# A minibinder interface with a Tenacibaculum GIY-YIG nuclease family protein

The target is a GIY-YIG nuclease family protein from Tenacibaculum.

Target sequence: MLNKYVVYIITNKNKTTLYIGVTNNLQKRLSQHYFDSEHAKKSFAGKYNCYYLIYYEAFETINEAIHREKELKKWSREKKENLINCFNPEWRFLNNEVF

Starting binder sequence: SLSPDDIEEALEWGRFLERYLMKLYRAGDPDVEEALRRHIRIDDRLREVAREGPSDEAEELYRQMGEVFREVQ

Backbone model:
């Protein structure tokens, strides 16, 4: 993982729900999605047990990352899946690679 | 209460949390050393208890794992 800002996509185990986020510390943020179970149950990611990483993209500035996150959030499900298919065609859970 | 699948995930996330805490410790954060030691004990015990499936002890150990994470935030 580089050292700045990351836009990421996480999913649930069955890969039915996609959640898009941005962070300057991917390990910390993924851990928050998992360990804040009561708080996470109140958030979208926690409500759907969304803590499996399937896509990430690094940026040098926060403004670039926020712009990308907003762009991805406007996309249809199909367009997001096409992005993921190019990056991670097997839809492997990438958590072990980034920890 | 934790299902068998929840326990398996907790064991995996126990390993991720250990790697994260170790990274902080190696980066020179002195406040994390006690948290890392506590986490290692919790993770070791959870692995032992989890072999018997769901239990009150496994659920408590999982809760304590989350507490360790929150203490280092």
């Amino acid at each position: 993982m580089l050292n700045k800002y990351v836009v990421y996509i996480i999913t649930n185990k069955n890969k039915t729900t996609l959640y898009i986020g941005v962070t300057n510390n991917l390990q910390k943020r993924l851990s928050q999605h998992y360990f804040d179970s009561e708080h996470a149950k109140k958030s979208f990611a926690g409500k759907y047990n969304c803590y499996y990483l399937i896509y990430y993209e690094a940026f040098e500035t926060i403004n670039e990352a926020i712009h990308r996150e907003k762009e991805l959030k406007k996309w249809s499900r199909e367009k997001k899946e096409n992005l993921i298919n190019c990056f991670n065609p097997e839809w492997r859970f990438l958590n072990n690679e980034v920890f | 209460s934790l299902s068998p699948d929840d326990i398996e995930e907790a064991l995996e996330w126990g390993r991720f949390l250990e790697r994260y805490l170790m990274k902080l410790y190696r980066a020179g954060d002195p406040d994390v050393e006690e948290a890392l030691r506590r986490h290692i004990r919790i993770d070791d015990r959870l692995r032992e208890v989890a072999r018997e499936g769901p239990s009150d002890e496994a659920e408590e150990l999982y809760r304590q794992m989350g507490e360790v994470f929150r203490e280092v935030q």

All structures described here, and all gains, losses and neutral effects, are computational estimates rather than measurements.

## Helix 1 and the target surface it covers

The first step introduces p.Trp13Phe into the starting binder, which serves as the reference until a variant surpasses it. In this variant, the predicted hold on the target is far weaker. Binder Trp13, in helix 1, lies against target Leu30, Ser31, Tyr34, Phe35, Tyr51 and Phe99, whereas the variant cannot be placed reliably on the target. Phenylalanine remains aromatic, but its single ring probably covers too little of this broad, largely hydrophobic patch.

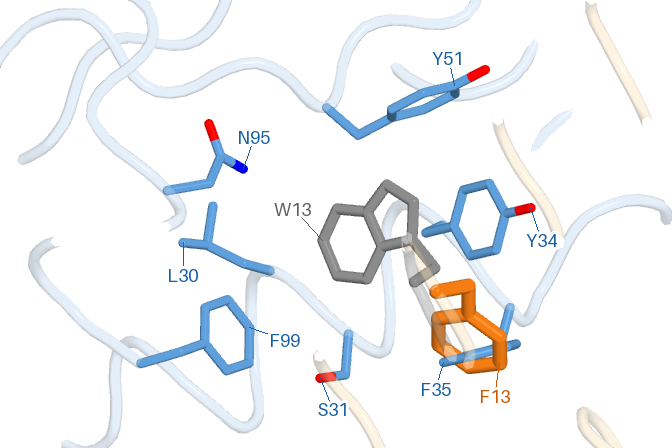
Binder p.Trp13Phe overlaid on the reference pose, with the old side chain in gray, the new in orange, and target residues including Tyr34, Phe35 and Phe99 in blue. The close-ups each come from a single predicted structure, whose polar contacts are dashed; the description keeps to bonds found in a majority of the models.

Grafting p.Glu9Arg and p.Trp13Val onto the reference greatly loosens its modelled grip. Binder Glu9, one helical turn from Trp13, originally hydrogen-bonds to target Tyr51 and Tyr52 and rests against the former. The variant, which has no dependable binding position, reverses that charge and replaces the neighboring indole with a small branched group. Either mutation could account for the loss.

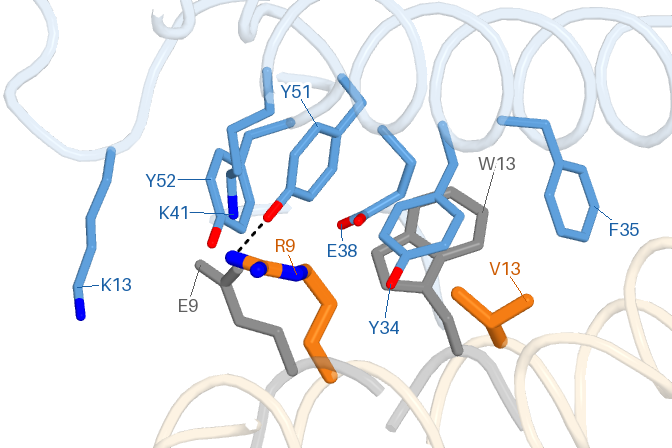
Binder p.Glu9Arg and p.Trp13Val near target Tyr34, Phe35, Tyr51 and Tyr52.

The next mutation, p.Tyr20Ser, sharply weakens predicted affinity. Further along helix 1, binder Tyr20 leans on target Lys28; with serine, the arrangement of the complex is uncertain. An aromatic ring can lie along the hydrocarbon portion of a lysine, and serine presumably cannot supply that surface, although it retains a hydroxyl group.

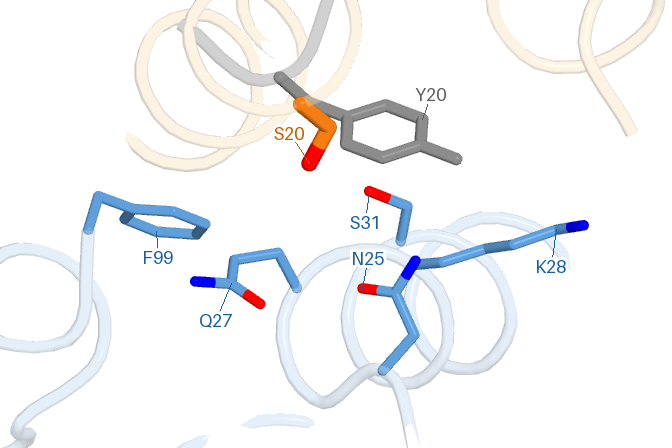
Binder p.Tyr20Ser near target Gln27, Lys28 and Ser31.

For p.Leu17Ala, the computed effect is strongly unfavorable for binding. Binder Leu17 sits between Trp13 and Tyr20 on the same helical face and meets target Phe35. No trustworthy complex emerges with alanine, which suits a helix well but is probably too short to reach the ring.

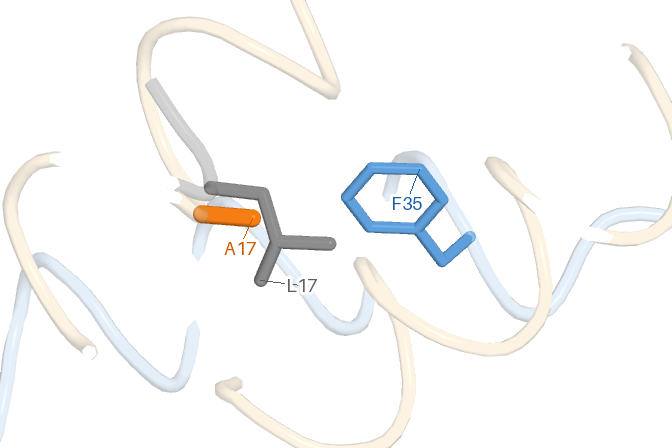
Binder p.Leu17Ala overlaid on the reference pose beside target Phe35.

The following step models p.Glu9Arg alone, and it appears to impair binding severely. Even with binder Trp13 intact, the variant finds no well-defined position. The glutamate carboxylate accepts hydrogen bonds, whereas arginine is longer, positively charged and a donor, so it is unlikely to reproduce the links to target Tyr51 and Tyr52.

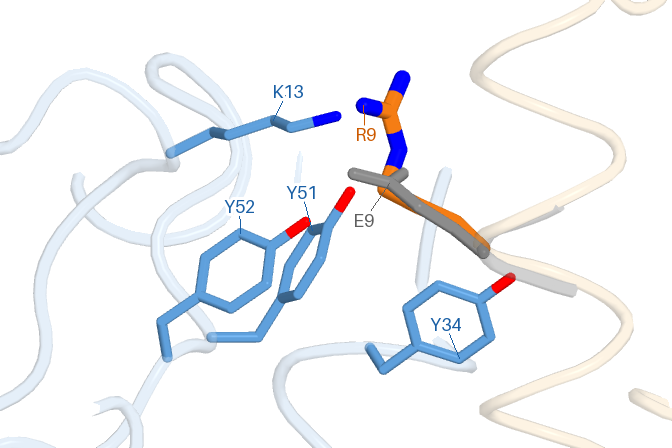
Binder p.Glu9Arg overlaid on the reference pose near target Lys13, Tyr51 and Tyr52.

A variant combining p.Trp13Phe and p.Gln73Tyr is predicted to be strongly destabilizing for binding. Gln73, the binder's terminal residue, hydrogen-bonds to target Gln32 in the reference, but the variant complex is too uncertain to show what tyrosine does there. Since p.Trp13Phe is already damaging alone, this step shows only that p.Gln73Tyr does not rescue it.

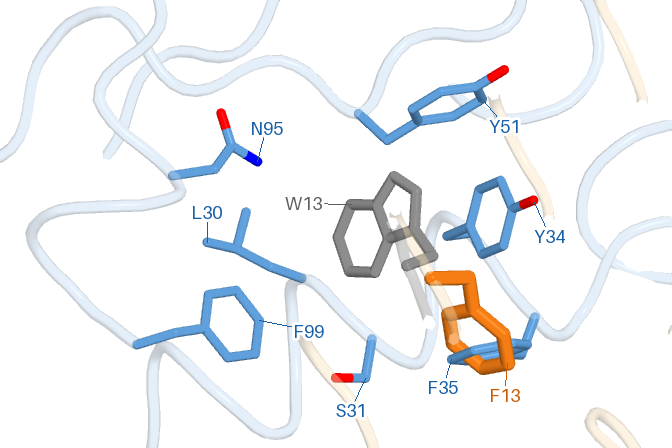
The p.Trp13Phe mutation of this pair, overlaid on the reference pose near target Leu30, Tyr34 and Tyr51.

In the p.Leu17Val variant, the binder's hold is expected to be much weaker. As with alanine, no reliable bound arrangement is found. Valine preserves the hydrophobic character of binder Leu17, but it is shorter and its branched beta carbon is less suited to a helix. Together, the two substitutions suggest that contact with target Phe35 depends on reach as well as hydrophobicity.

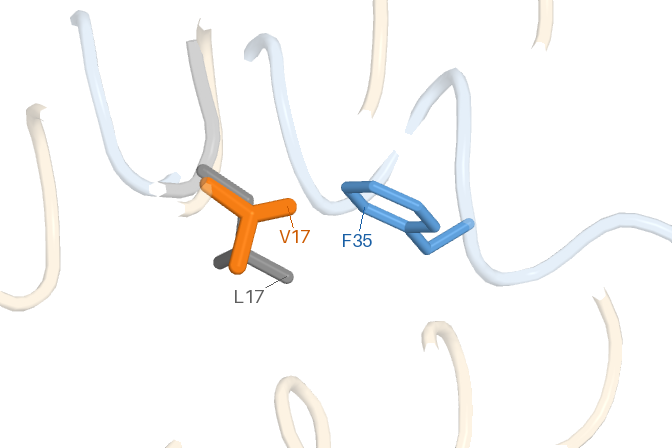
Binder p.Leu17Val overlaid on the reference pose beside target Phe35.

## Helix 3 and its neighboring helices

Adding p.Trp13Phe and p.Phe69Leu to the reference loosens its predicted grip drastically. Binder Phe69, in helix 3, normally covers target Ser31, Gln32 and Phe35. With both aromatic side chains made smaller, the binder cannot be positioned with confidence. The mutation at position 13 suffices for a loss of this kind, so none can be assigned specifically to Leu69.

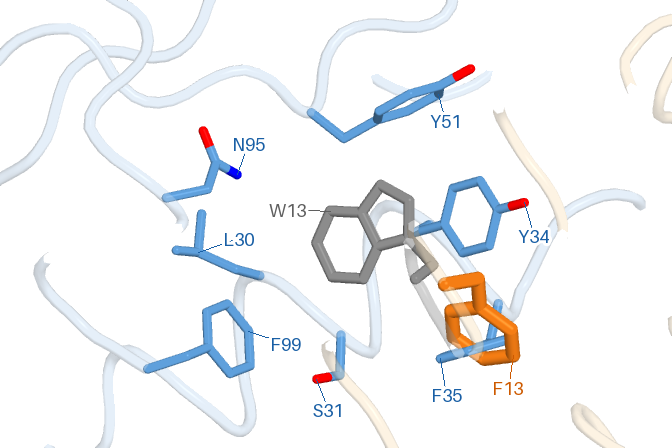
The p.Trp13Phe mutation of this variant, overlaid on the reference pose near target Ser31, Phe35 and Phe99.

Pairing p.Met65Glu with p.Phe69Leu leaves predicted affinity about as it is. Binder Glu65, also in helix 3, touches target Phe35 as methionine does, and Leu69 retains the contacts with target Ser31, Gln32 and Phe35. Elsewhere, binder Glu9 gains contact with target Tyr34, while binder Tyr62 hydrogen-bonds to that residue's backbone and meets target Phe35. Leucine and the methylene groups of glutamate may preserve enough nonpolar surface, although opposing effects could also cancel. Neither mutation is retained.

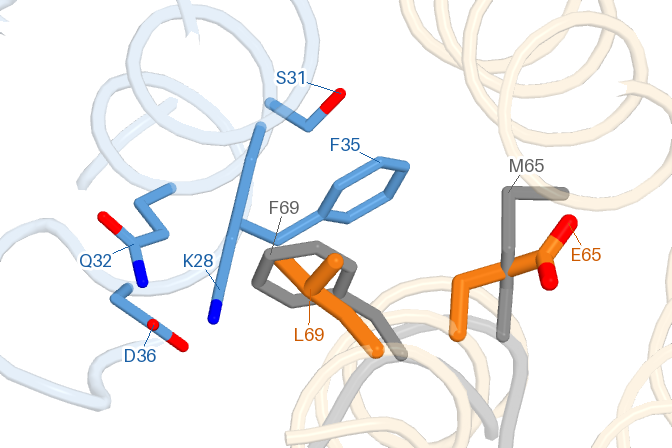
Binder p.Met65Glu and p.Phe69Leu near target Ser31, Gln32 and Phe35.

The modelled effect of p.Tyr20Asp is highly unfavorable for binding. An aspartate in helix 1 could in principle pair with target Lys28, the partner of binder Tyr20, yet no convincing complex results. Serine and aspartate are both short and polar, which suggests that this site depends on the length and flat surface of tyrosine, and that an opposite charge is insufficient.

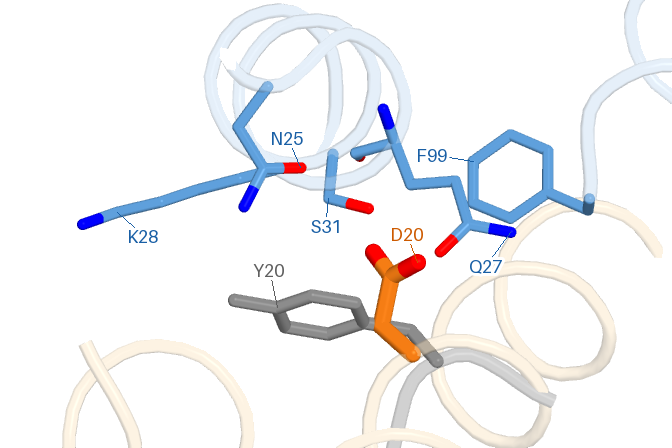
Binder p.Tyr20Asp overlaid on the reference pose near target Asn25, Gln27 and Lys28.

When p.Trp13Met is modelled, it appears to impair binding greatly. Methionine is hydrophobic and flexible, but the binder's placement again becomes uncertain. Taken with phenylalanine, this implies that the patch around target Tyr34, Tyr51 and Phe99 favors the broad, rigid indole of binder Trp13 over smaller nonpolar groups.

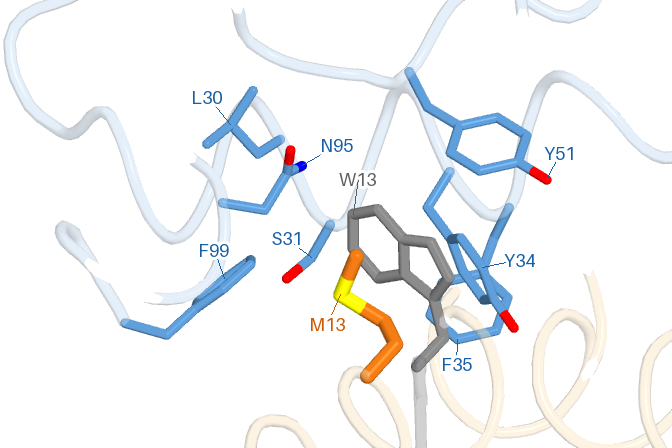
Binder p.Trp13Met among target Leu30, Tyr34, Phe35, Tyr51 and Phe99.

The next variant carries p.His39Gln, which is predicted to be stabilizing for binding. Binder position 39 lies in helix 2, and neither histidine nor glutamine makes a persistent contact with the target. Binder Glu9 gains contact with target Tyr34, but this also occurs in the neutral p.Met65Glu and p.Phe69Leu variant, so the contacts do not explain the improvement. The design containing Gln39 becomes the reference.

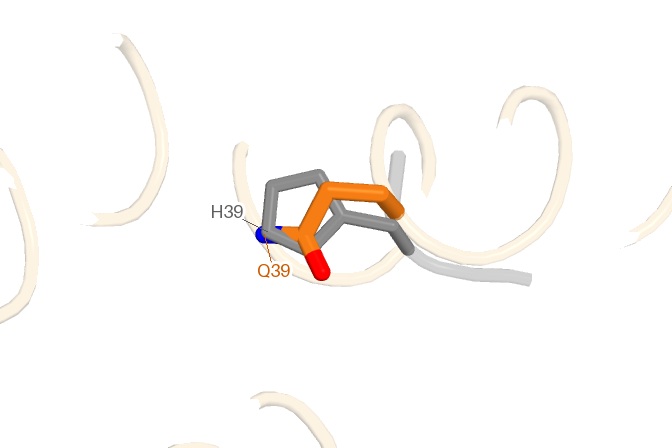
Binder p.His39Gln, with no target residue near enough to be drawn.

## Around target Tyr34 and Phe35

In the p.Phe69Lys variant of the new reference, the computed hold on the target is far weaker. The binder loses the ring that lies over target Ser31, Gln32 and Phe35, and it has no clear bound position. Leucine is tolerated here, at least alongside Glu65, so the likely difficulty is the cost of placing a charged amine in a partly buried contact.

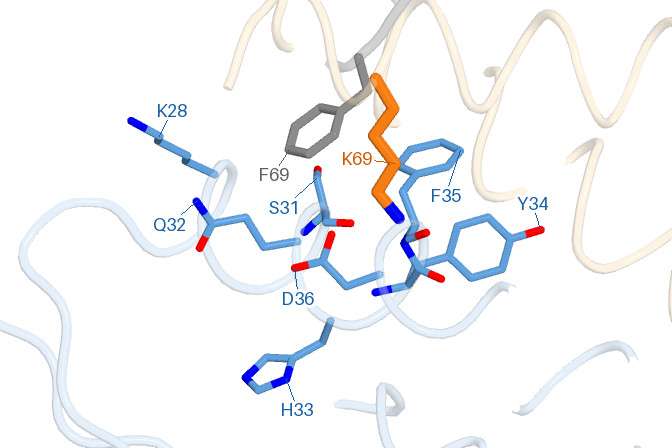
Binder p.Phe69Lys overlaid on the reference pose near target Ser31, Gln32 and Phe35.

Grafting p.Glu9Val and p.Met65Ser onto the reference greatly loosens its expected grip. The valine side chain cannot form the hydrogen bonds that binder Glu9 makes to target Tyr51 and Tyr52, and serine offers target Phe35 much less surface than binder Met65. The variant yields no dependable complex, and the two contributions cannot be separated.

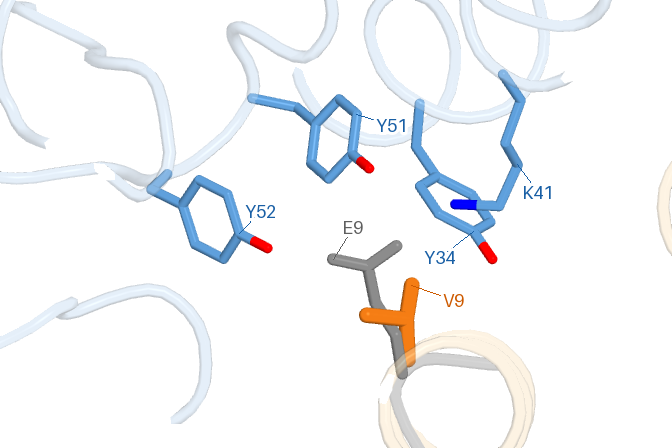
The p.Glu9Val mutation of this pair, overlaid on the reference pose near target Tyr34, Tyr51 and Tyr52.

The mutation p.Met65Phe weakens predicted affinity. Binder Phe65 still meets target Phe35, and binder Tyr62 gains a hydrogen bond to target Tyr34, so no missing contact accounts for the decline. A rigid ring may simply fit this space less comfortably than flexible methionine.

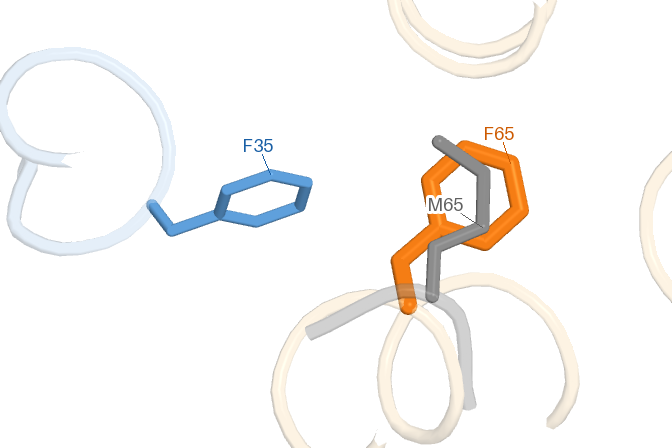
Binder p.Met65Phe beside target Phe35.

For p.Glu9Tyr, the predicted effect on binding is very unfavorable. In the reference, binder Glu9 rests against target Tyr34 and Tyr51 and hydrogen-bonds to Tyr51 and Tyr52, whereas the variant has no secure placement. Despite these aromatic surroundings, tyrosine fares poorly, as arginine does, pointing to a preference for the size and hydrogen-bond geometry of glutamate.

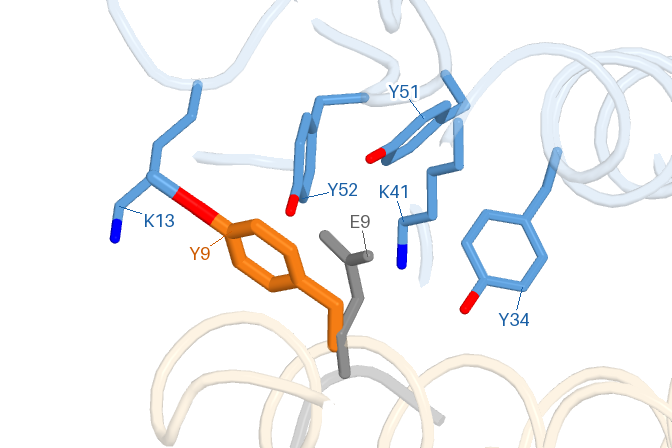
Binder p.Glu9Tyr near target Tyr34, Lys41, Tyr51 and Tyr52.

The next step models p.Met65Trp, which appears to impair binding severely. Binder Trp65 keeps the contact with target Phe35 and extends to Tyr34, while binder Lys23 gains a hydrogen bond to target Gln27. Additional contacts therefore need not mean a better design. The penalty grows from phenylalanine to tryptophan, consistent with bulky rings disturbing a site that accommodates methionine or, alongside Leu69, glutamate.

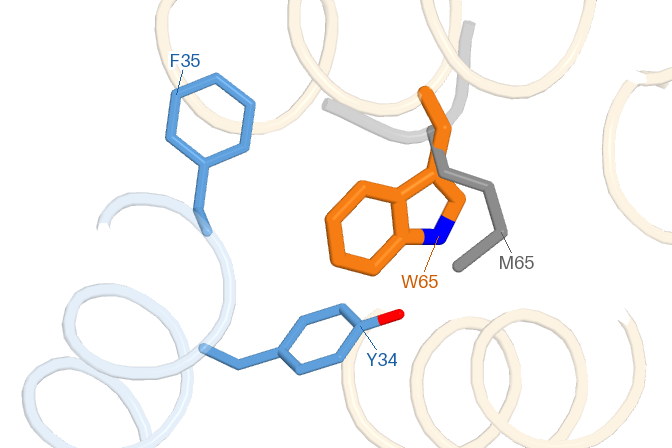
Binder p.Met65Trp beside target Tyr34 and Phe35.

## Binder position 62 and the flanking contacts of helix 1

A variant with p.Asp5Glu and p.Tyr62Leu is computed to be stabilizing for binding. Near the start of helix 1, binder Asp5 only grazes target Lys13, whereas Glu5 forms a salt bridge with it, plausibly because the extra methylene brings the carboxylate within reach. In helix 3, binder Leu62 maintains the contact that tyrosine makes with target Tyr34. The salt bridge is a reasonable explanation, but neither mutation is examined alone. Both join Gln39 in the reference.

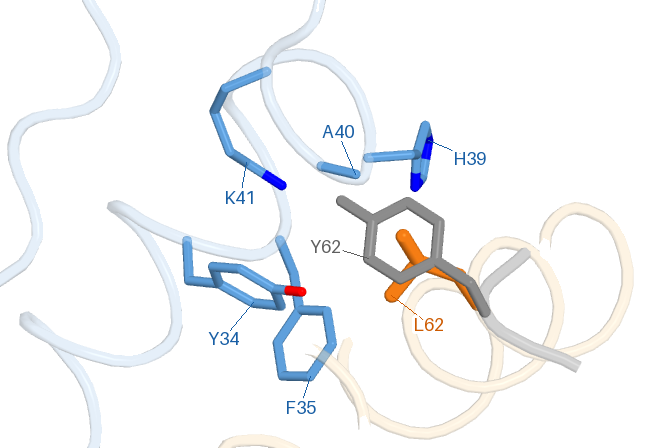
The p.Tyr62Leu mutation of this pair near target Tyr34, Phe35 and His39.

In the variant with p.Phe16Leu and the reversion p.Leu62Tyr, the predicted hold is weaker. Binder Phe16, in helix 1, spans target Asn95, Asn96 and Phe99, but Leu16 reaches only Phe99. Binder position 62 contacts target Tyr34 with either side chain, and binder Asp6 newly touches target Phe44. Reduced coverage at position 16, the return of tyrosine, or both may be responsible, and the reference is unchanged.

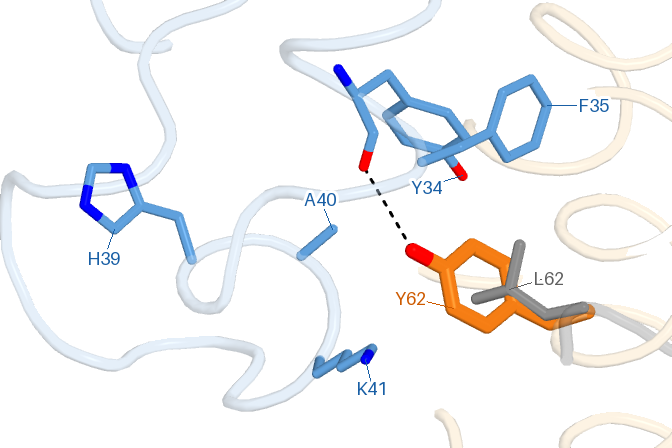
The p.Leu62Tyr mutation of this pair near target Tyr34, Phe35 and His39.

## The interface as a whole

The best design overall carries p.Asp5Glu, p.His39Gln and p.Tyr62Leu, and it is predicted to bind far better than the starting binder, with a confidently modelled interface.

Final binder sequence: SLSPEDIEEALEWGRFLERYLMKLYRAGDPDVEEALRRQIRIDDRLREVAREGPSDEAEELLRQMGEVFREVQ

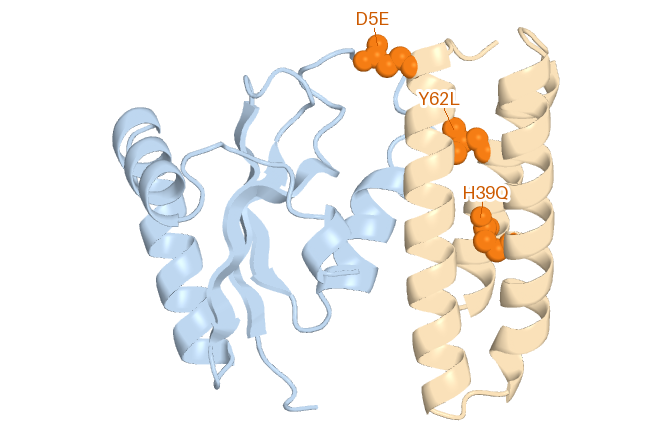
The final complex, with the target in pale blue, the binder in pale orange and the side chains that differ from the start as orange spheres.

The predictions favor a binder whose helix 1 presents Trp13 to the patch around target Leu30, Tyr34, Tyr51 and Phe99. On the same face, they favor the carboxylate of Glu9 for target Tyr51 and Tyr52, the nonpolar reach of Leu17 for target Phe35, and the ring of Tyr20 for target Gln27 and Lys28. Binder Phe16 is worth keeping against target Asn95, Asn96 and Phe99, although the evidence comes from a paired mutation. Binder Arg19 engages target Asn96 and Phe99, and binder Arg70 meets target His39, but their importance is untested.

On helix 3, the predictions favor a flexible side chain of moderate size at position 65 and a hydrophobic one at position 69, both against target Phe35. They also favor the combination of binder Glu5, which reaches target Lys13, with Leu62 against target Tyr34, and they prefer glutamine at binder position 39 for reasons that remain unclear. They argue against smaller side chains at binder positions 13, 17 and 20, arginine or tyrosine at 9, bulky aromatic rings at 65, and lysine at 69.